The target is a DUF1330 domain-containing protein from Pseudomonadota, possibly a single domain of it. Its binding site combines a helical surface with neighbouring strands and loops, and the binder is a 75-residue minibinder. All structures here are computer models, and every effect on binding is a prediction made from them, with nothing measured.

Target: MLNLLRFRENADYSHAPELAPDAPISGKDAYACYMREMLPLLQHSGGEVLFSGTSAHFLIGPATETWDYVLLVRQSSKASFLAFASDPESQRIAAHRTAAISDSRLLPVRAD

Starting binder: SFLEEILAEIDEIMGAPMSPAQRAEILEIIKDADLEIVDKTVKAARFHLGGLSEMSPQEKFEDIARMLRYFLSDN

Modelled complex:
């Protein structure tokens, strides 16, 4: 799965106030928190991050459209993707992801 | 029922109740499906769509419906 992510300037924990940090943090920092907890769970499920990196505007594309982060995750199957995403522990740590981002795109990709 | 719980979770992800037409579309998509796969797909939708402030309820609905079609297909 290819992920395009847009960070909130300030993370919004209104959906999970019990997980909110004592001081306000950026969306980027909340996403870093999510990634730190997510990576062991992803690896245990057999998933792998193939690429991660920052971005901004398209060189060719809509002039006002921006994406702050690009994440390419390999999953072994549709079933593995669903098992990871639906797992109660993944759902718990996803609260940091929800706090971090204002928009995203998720694109299934296949290797040749 | 398990089905009603799944439908309620879709409403929650959207931030608004499904219209009768939207509900009918979901019921048609899932009519012969394994509800465990449907439940997992809706939880994956919560994971990815939850809290996206730049998406309307209709846009979230369309993505949920597309996810259900994708994960319920054999391909």
């Amino acid at each position: 799965m290819l992920n395009l992510l847009r960070f909130r300037e300030n993370a919004d924990y209104s959906h999970a106030p019990e997980l909110a940090p004592d001081a306000p943090i950026s969306g980027k920092d909340a996403y870093a928190c999510y990634m730190r907890e997510m990576l062991p769970l992803l690896q245990h499920s057999g998933g792998e991050v193939l690429f991660s990196g920052t971005s901004a505007h398209f060189l060719i594309g809509p002039a006002t459209e921006t994406w702050d982060y690009v994440l390419l995750v390999r999953q072994s199957s549709k079933a593995s993707f669903l098992a990871f995403a639906s797992d109660p522990e993944s759902q718990r740590i996803a609260a940091h992801r929800t706090a971090a981002i204002s928009d995203s795109r998720l694109l299934p990709v296949r290797a040749d | 029922s398990f089905l009603e719980e799944i439908l309620a979770e879709i409403d929650e992800i959207m931030g608004a109740p499904m219209s009768p037409a939207q509900r009918a579309e979901i019921l048609e998509i899932i009519k012969d499906a394994d509800l465990e796969i449907v439940d997992k797909t809706v939880k994956a939708a919560r994971f990815h769509l939850g809290g996206l402030s730049e998406m309307s309820p209709q846009e979230k609905f369309e993505d949920i419906a597309r996810m259900l079609r994708y994960f319920l297909s054999d391909n």

Every change is made in the binder, and each round is compared with the best design so far.

## Round 1: position 71

The change p.Phe71Met replaces a ring in helix 4 that rests against target Lys78, Phe81 and Leu82. The ranking is essentially unchanged, so Phe71 stays. Methionine reaches the same residues, suggesting that a flexible hydrophobic chain can stand in for the ring.

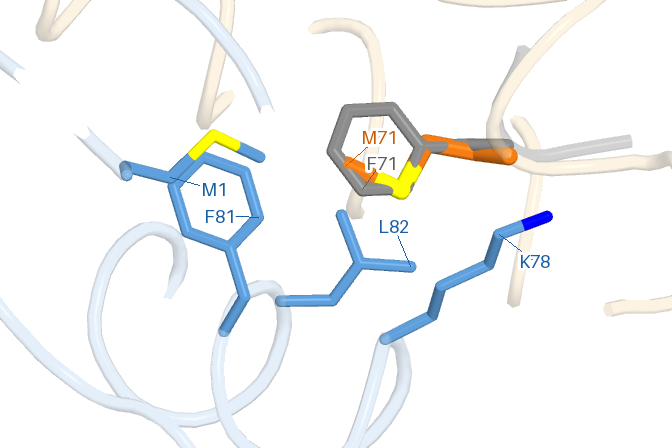
The change p.Phe71Met beside target Lys78, Phe81 and Leu82, with the old side chain gray, the new one orange and target residues blue. Each close-up shows one of several predicted models, with close polar atoms joined by dashes; a bond that most other predictions lack is treated as absent in the text.

## Round 2: positions 40 and 54

Here p.Lys40Tyr comes with p.Glu54Arg. Lys40, in helix 3, touches target Ser86. Glu54, in the following loop, forms a salt bridge with target Arg6 and hydrogen-bonds to Ser102, but lies near the like-charged Asp103.

The pair ranks worse and is dropped. Tyr40 adds contact with target Leu82. Arg54 pairs with Asp103, but gives up Arg6 and Ser102 and approaches the target's positive Arg105. The charge reversal may be the cost, though neither change is tried alone.

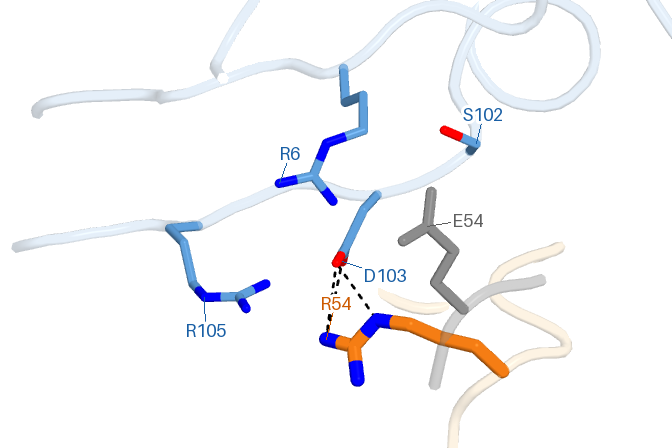
The change p.Glu54Arg with target Arg6, Ser102, Asp103 and Arg105.

## Round 3: position 53

In the same loop, p.Ser53Arg alters a residue whose backbone hydrogen-bonds to that of target Ser102. The design ranks about level and is not kept. The Ser102 bond disappears and Arg53 lies against target Arg8, where added packing may offset charge repulsion.

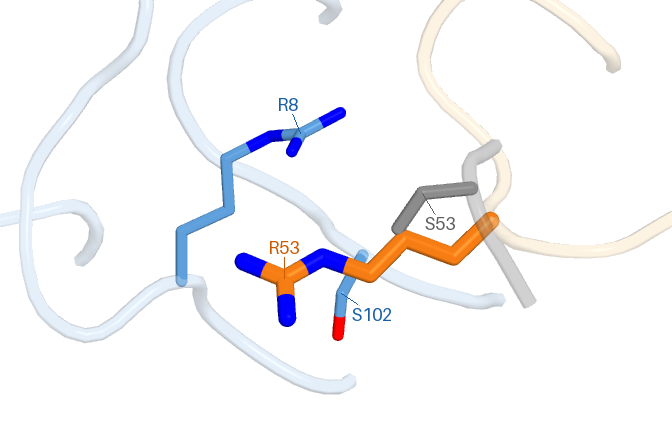
The change p.Ser53Arg with target Arg8 and Ser102.

## Round 4: position 46

Arg46 in helix 3 only grazes target Gln91, and p.Arg46Lys preserves its charge. The ranking holds steady, and arginine stays. Lysine makes equally little contact, as suits a peripheral position.

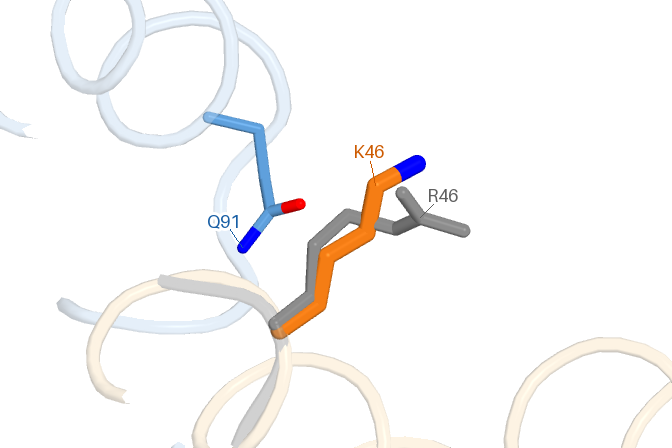
The change p.Arg46Lys near target Gln91.

## Round 5: position 53

With p.Ser53Leu, the serine bonded to the backbone of target Ser102 becomes hydrophobic. It ranks no better or worse, so serine remains. Leu53 finds no stable partner, and binder Glu54 loses its salt bridge to target Arg6, which suggests these loop contacts are dispensable.

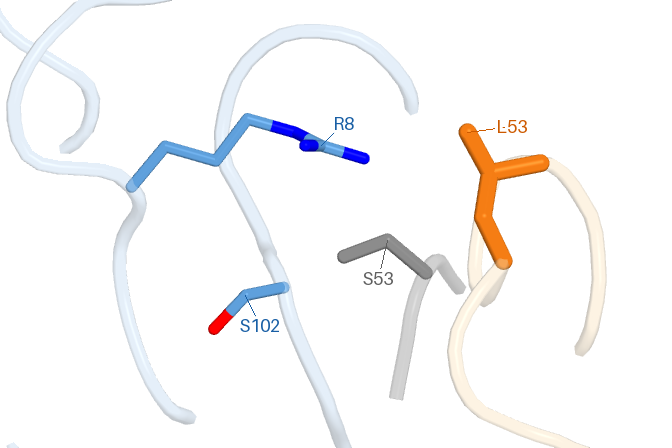
The change p.Ser53Leu near target Arg8 and Ser102.

## Round 6: position 75

The change p.Asn75Ser shortens the last residue, whose backbone hydrogen-bonds to target Lys78. The result is a tie, and Asn75 stays. Serine hardly reaches Lys78, so that terminal bond probably contributes little.

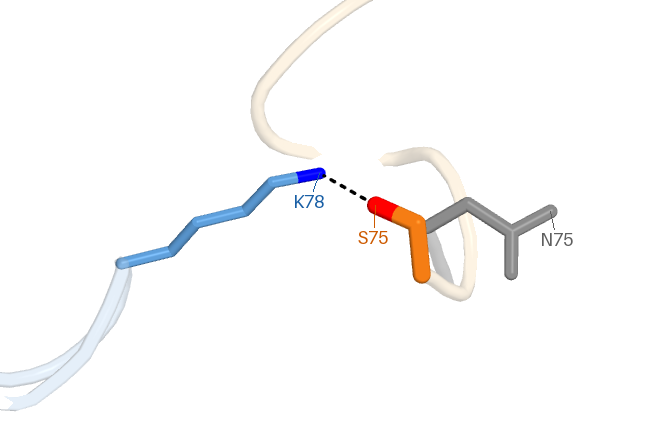
The change p.Asn75Ser near target Lys78.

## Round 7: position 43

Lys43 in helix 3 leans on target Ser86 and hydrogen-bonds through its backbone to Gln91. The change p.Lys43Phe puts a ring there.

This design underperforms badly in silico and is discarded. Phe43 touches both residues but loses the hydrogen bond, while binder Phe47 loses contact with target Phe84 and Ala85. A rigid ring may keep the helix from seating properly.

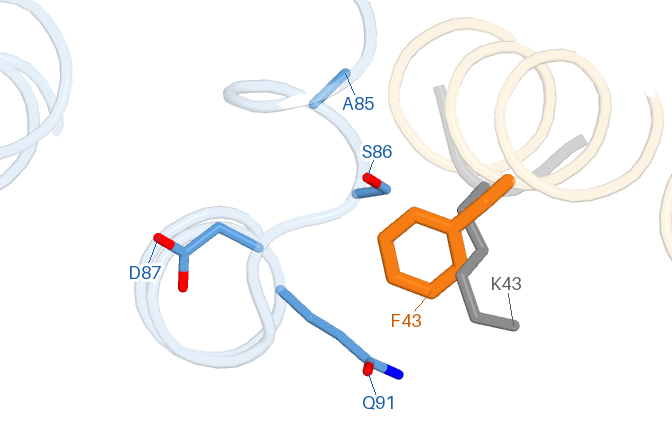
The change p.Lys43Phe with target Ala85, Ser86, Asp87 and Gln91.

## Round 8: position 52

The loop residue Leu52 lies against target Ile101 and Asp103, and p.Leu52His makes it polar. The design ranks better and becomes the best so far.

His52 packs against Asp103 and Ser104, hydrogen-bonding to both the backbone and side chain of Ser104. Imidazole can donate and accept hydrogen bonds, which probably suits this polar strand better than leucine does. The gain comes even though binder residues 53 and 54 lose bonds to the target.

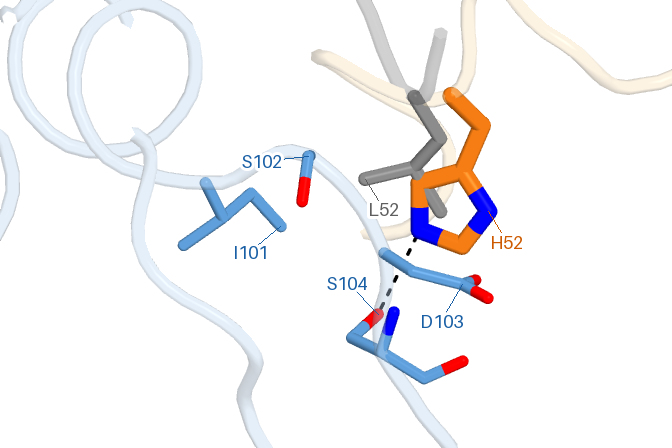
The change p.Leu52His with target Ile101, Ser102, Asp103 and Ser104.

## Round 9: positions 47 and 74

This round combines p.Phe47Trp and p.Asp74Ser. Phe47, in helix 3, sits among target Tyr34, Ala85, Ser90, Ala94 and Arg97, while Asp74 in the tail has no lasting contact.

The combination ranks far worse and is rejected. Trp47 gains a hydrogen bond to Tyr34 and contact with Phe84 but leaves Ser90, and Ser74 remains unengaged. The indole may be too bulky, although the contacts do not show why and the changes are not separated.

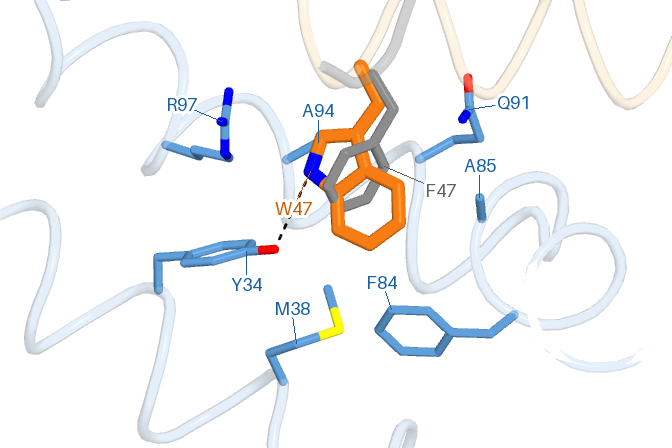
The change p.Phe47Trp with target Tyr34, Phe84, Ala85, Ala94 and Arg97.

## Round 10: positions 44 and 71

Next, p.Ala44Trp accompanies p.Phe71Leu. Ala44 in helix 3 just brushes target Phe81, Leu82 and Ala85, and Phe71 contacts Met1, Lys78, Phe81 and Leu82.

The pair underperforms severely in silico and is abandoned. The model cannot place this binder reliably, so there are no new contacts to read. Tryptophan may overfill the space alanine occupies, but Leu71 could share the blame.

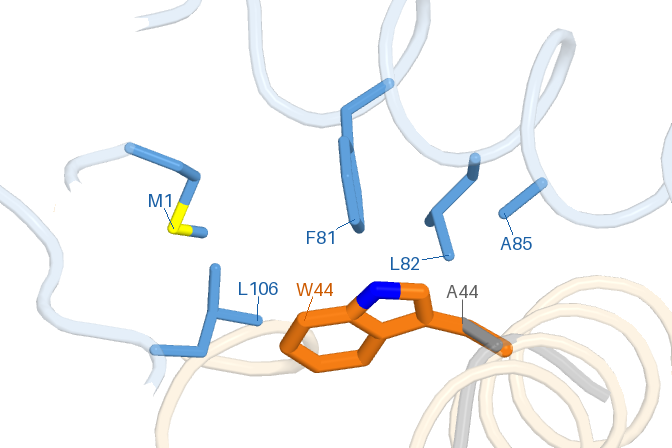
The change p.Ala44Trp with target Phe81, Leu82 and Ala85.

## Round 11: position 47

The change p.Phe47Leu removes the ring lying among target Tyr34, Ala85, Ser90, Ala94 and Arg97. It outperforms the best design so far in silico and is carried forward.

Leu47 touches fewer residues, keeping Ser90, Ala94 and its backbone bond to Arg97, while binder Lys40 now reaches target Leu82. A smaller hydrophobic side chain may let helix 3 settle more comfortably, which would also fit the tryptophan result.

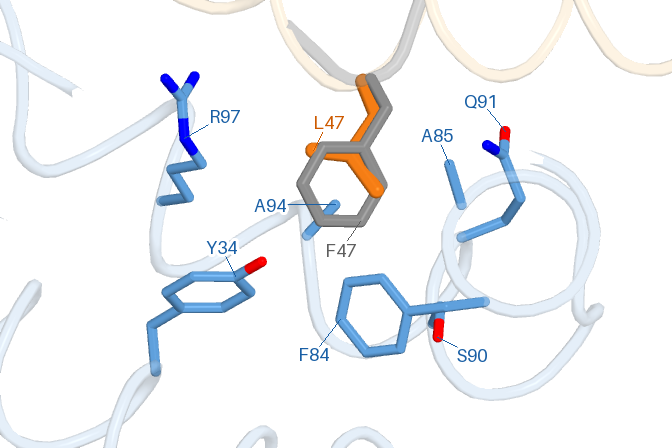
The change p.Phe47Leu with target Tyr34, Ala85, Ser90, Ala94 and Arg97.

## Round 12: position 43

With p.Lys43Leu, the residue touching target Ser86 and bonded to Gln91 loses its charge. The ranking barely moves, and lysine stays. Leucine preserves both interactions, so the earlier trouble with phenylalanine probably reflects shape more than lost charge.

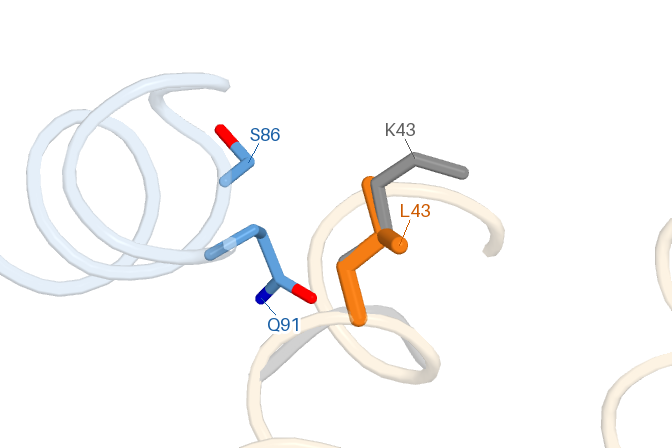
The change p.Lys43Leu with target Ser86 and Gln91.

## Round 13: position 48

His48 in helix 3 contacts target Phe81 and Leu106, with backbone hydrogen bonds to Arg97 and Ser104. After p.His48Gln the design ranks much the same, so histidine is retained. Gln48 loses Phe81 and Ser104 but adds a side-chain bond to Arg97, perhaps an even trade.

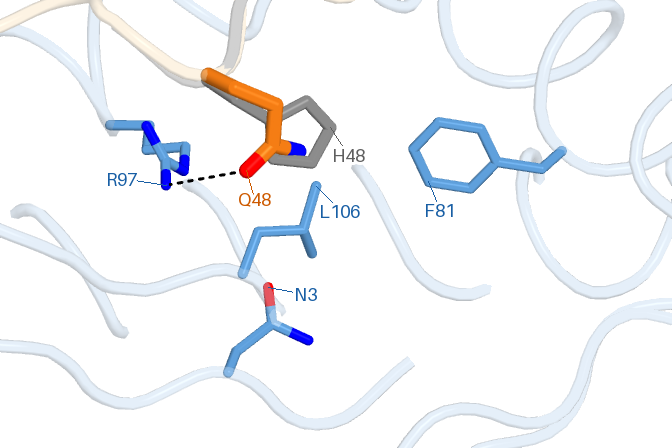
The change p.His48Gln with target Phe81, Arg97 and Leu106.

## Round 14: positions 34 and 48

The change p.Asp34Pro affects a binder loop residue with no regular target contact, while p.His48Tyr enlarges the ring against target Phe81 and Leu106. Together they rank better, and both are adopted.

Tyr48 keeps that packing and the backbone bond to Arg97, though not the one to Ser104. Pro34 makes no steady contact either. Tyrosine may cover the hydrophobic patch more fully, and proline may stiffen its loop, but the credit cannot be divided.

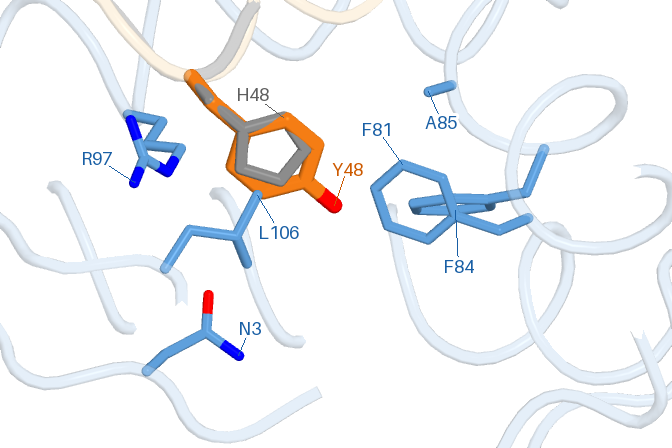
The change p.His48Tyr with target Phe81, Arg97 and Leu106.

## Round 15: position 70

Tyr70 in helix 4 lies against target Lys78 and Pro108, with a backbone bond to Lys78. Removing its hydroxyl with p.Tyr70Phe leaves the ranking about even, and tyrosine stays. Phe70 makes the same contacts, so the hydroxyl appears unnecessary.

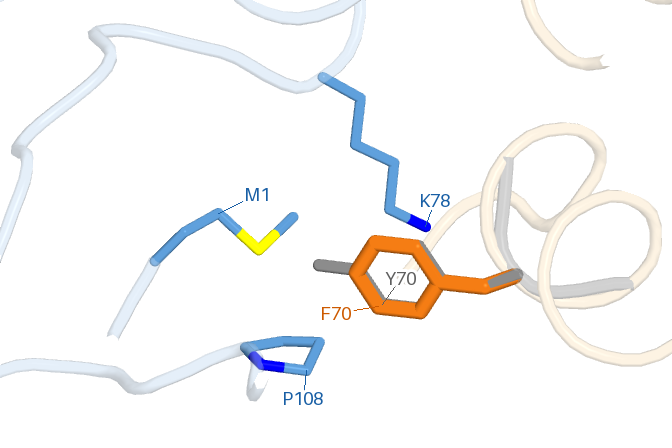
The change p.Tyr70Phe with target Lys78 and Pro108.

## Round 16: positions 70 and 74

Here p.Tyr70Lys removes the ring against target Lys78 and Pro108, and p.Asp74Tyr replaces an acid that scarcely touches Lys78. The design ranks worse and is set aside.

Lys70 keeps the backbone bond but loses the packing, Tyr74 remains marginal, and binder Ser73 loses a hydrogen bond to Lys78. Losing the ring may hurt, as may making the region more positive beside a target lysine. Neither change is isolated.

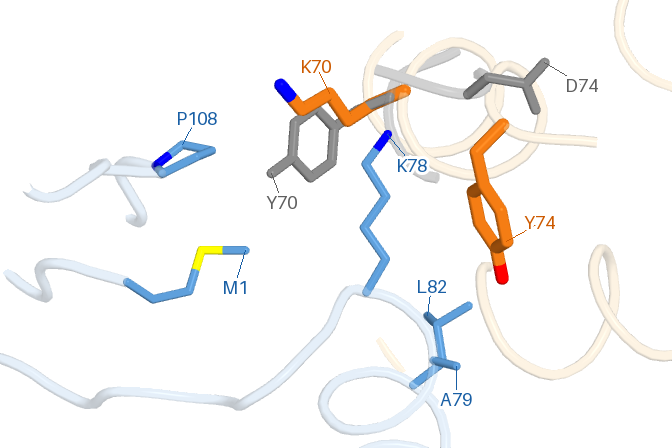
The changes p.Tyr70Lys and p.Asp74Tyr with target Lys78 and Pro108.

## What this target wants

The best design overall comes from round 14 and carries p.Asp34Pro, p.Phe47Leu, p.His48Tyr and p.Leu52His. It ranks far better than the start, and its interface is predicted with confidence.

Final binder: SFLEEILAEIDEIMGAPMSPAQRAEILEIIKDAPLEIVDKTVKAARLYLGGHSEMSPQEKFEDIARMLRYFLSDN

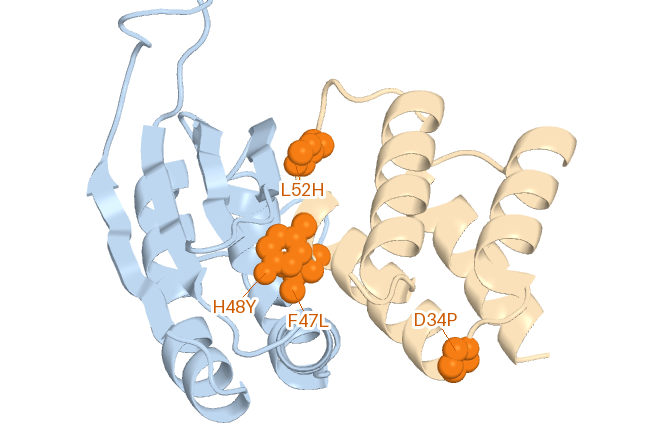
The final complex, with the target pale blue, the binder pale orange and side chains that differ from the start as orange spheres.

The predictions favor a helix 3 that fits without excess bulk: leucine at binder position 47 against target Ala85, Ser90 and Ala94, and lysine or leucine at 43 beside Ser86 and Gln91. Tyrosine at 48 lies on target Phe81 and Leu106, though its gain is seen only alongside binder Pro34. In the loop, they favor histidine at 52, which hydrogen-bonds to target Asp103 and Ser104 in the final model. In helix 4, tyrosine or phenylalanine suits position 70 against target Lys78 and Pro108, and phenylalanine or methionine suits 71 against Phe81 and Leu82. Binder positions 46, 53 and 75 tolerate the substitutions tried.

The clearest thing to avoid is phenylalanine at 43. Tryptophan at 44 or 47, arginine at 54 and lysine at 70 also look unfavorable, although each appears only alongside another change.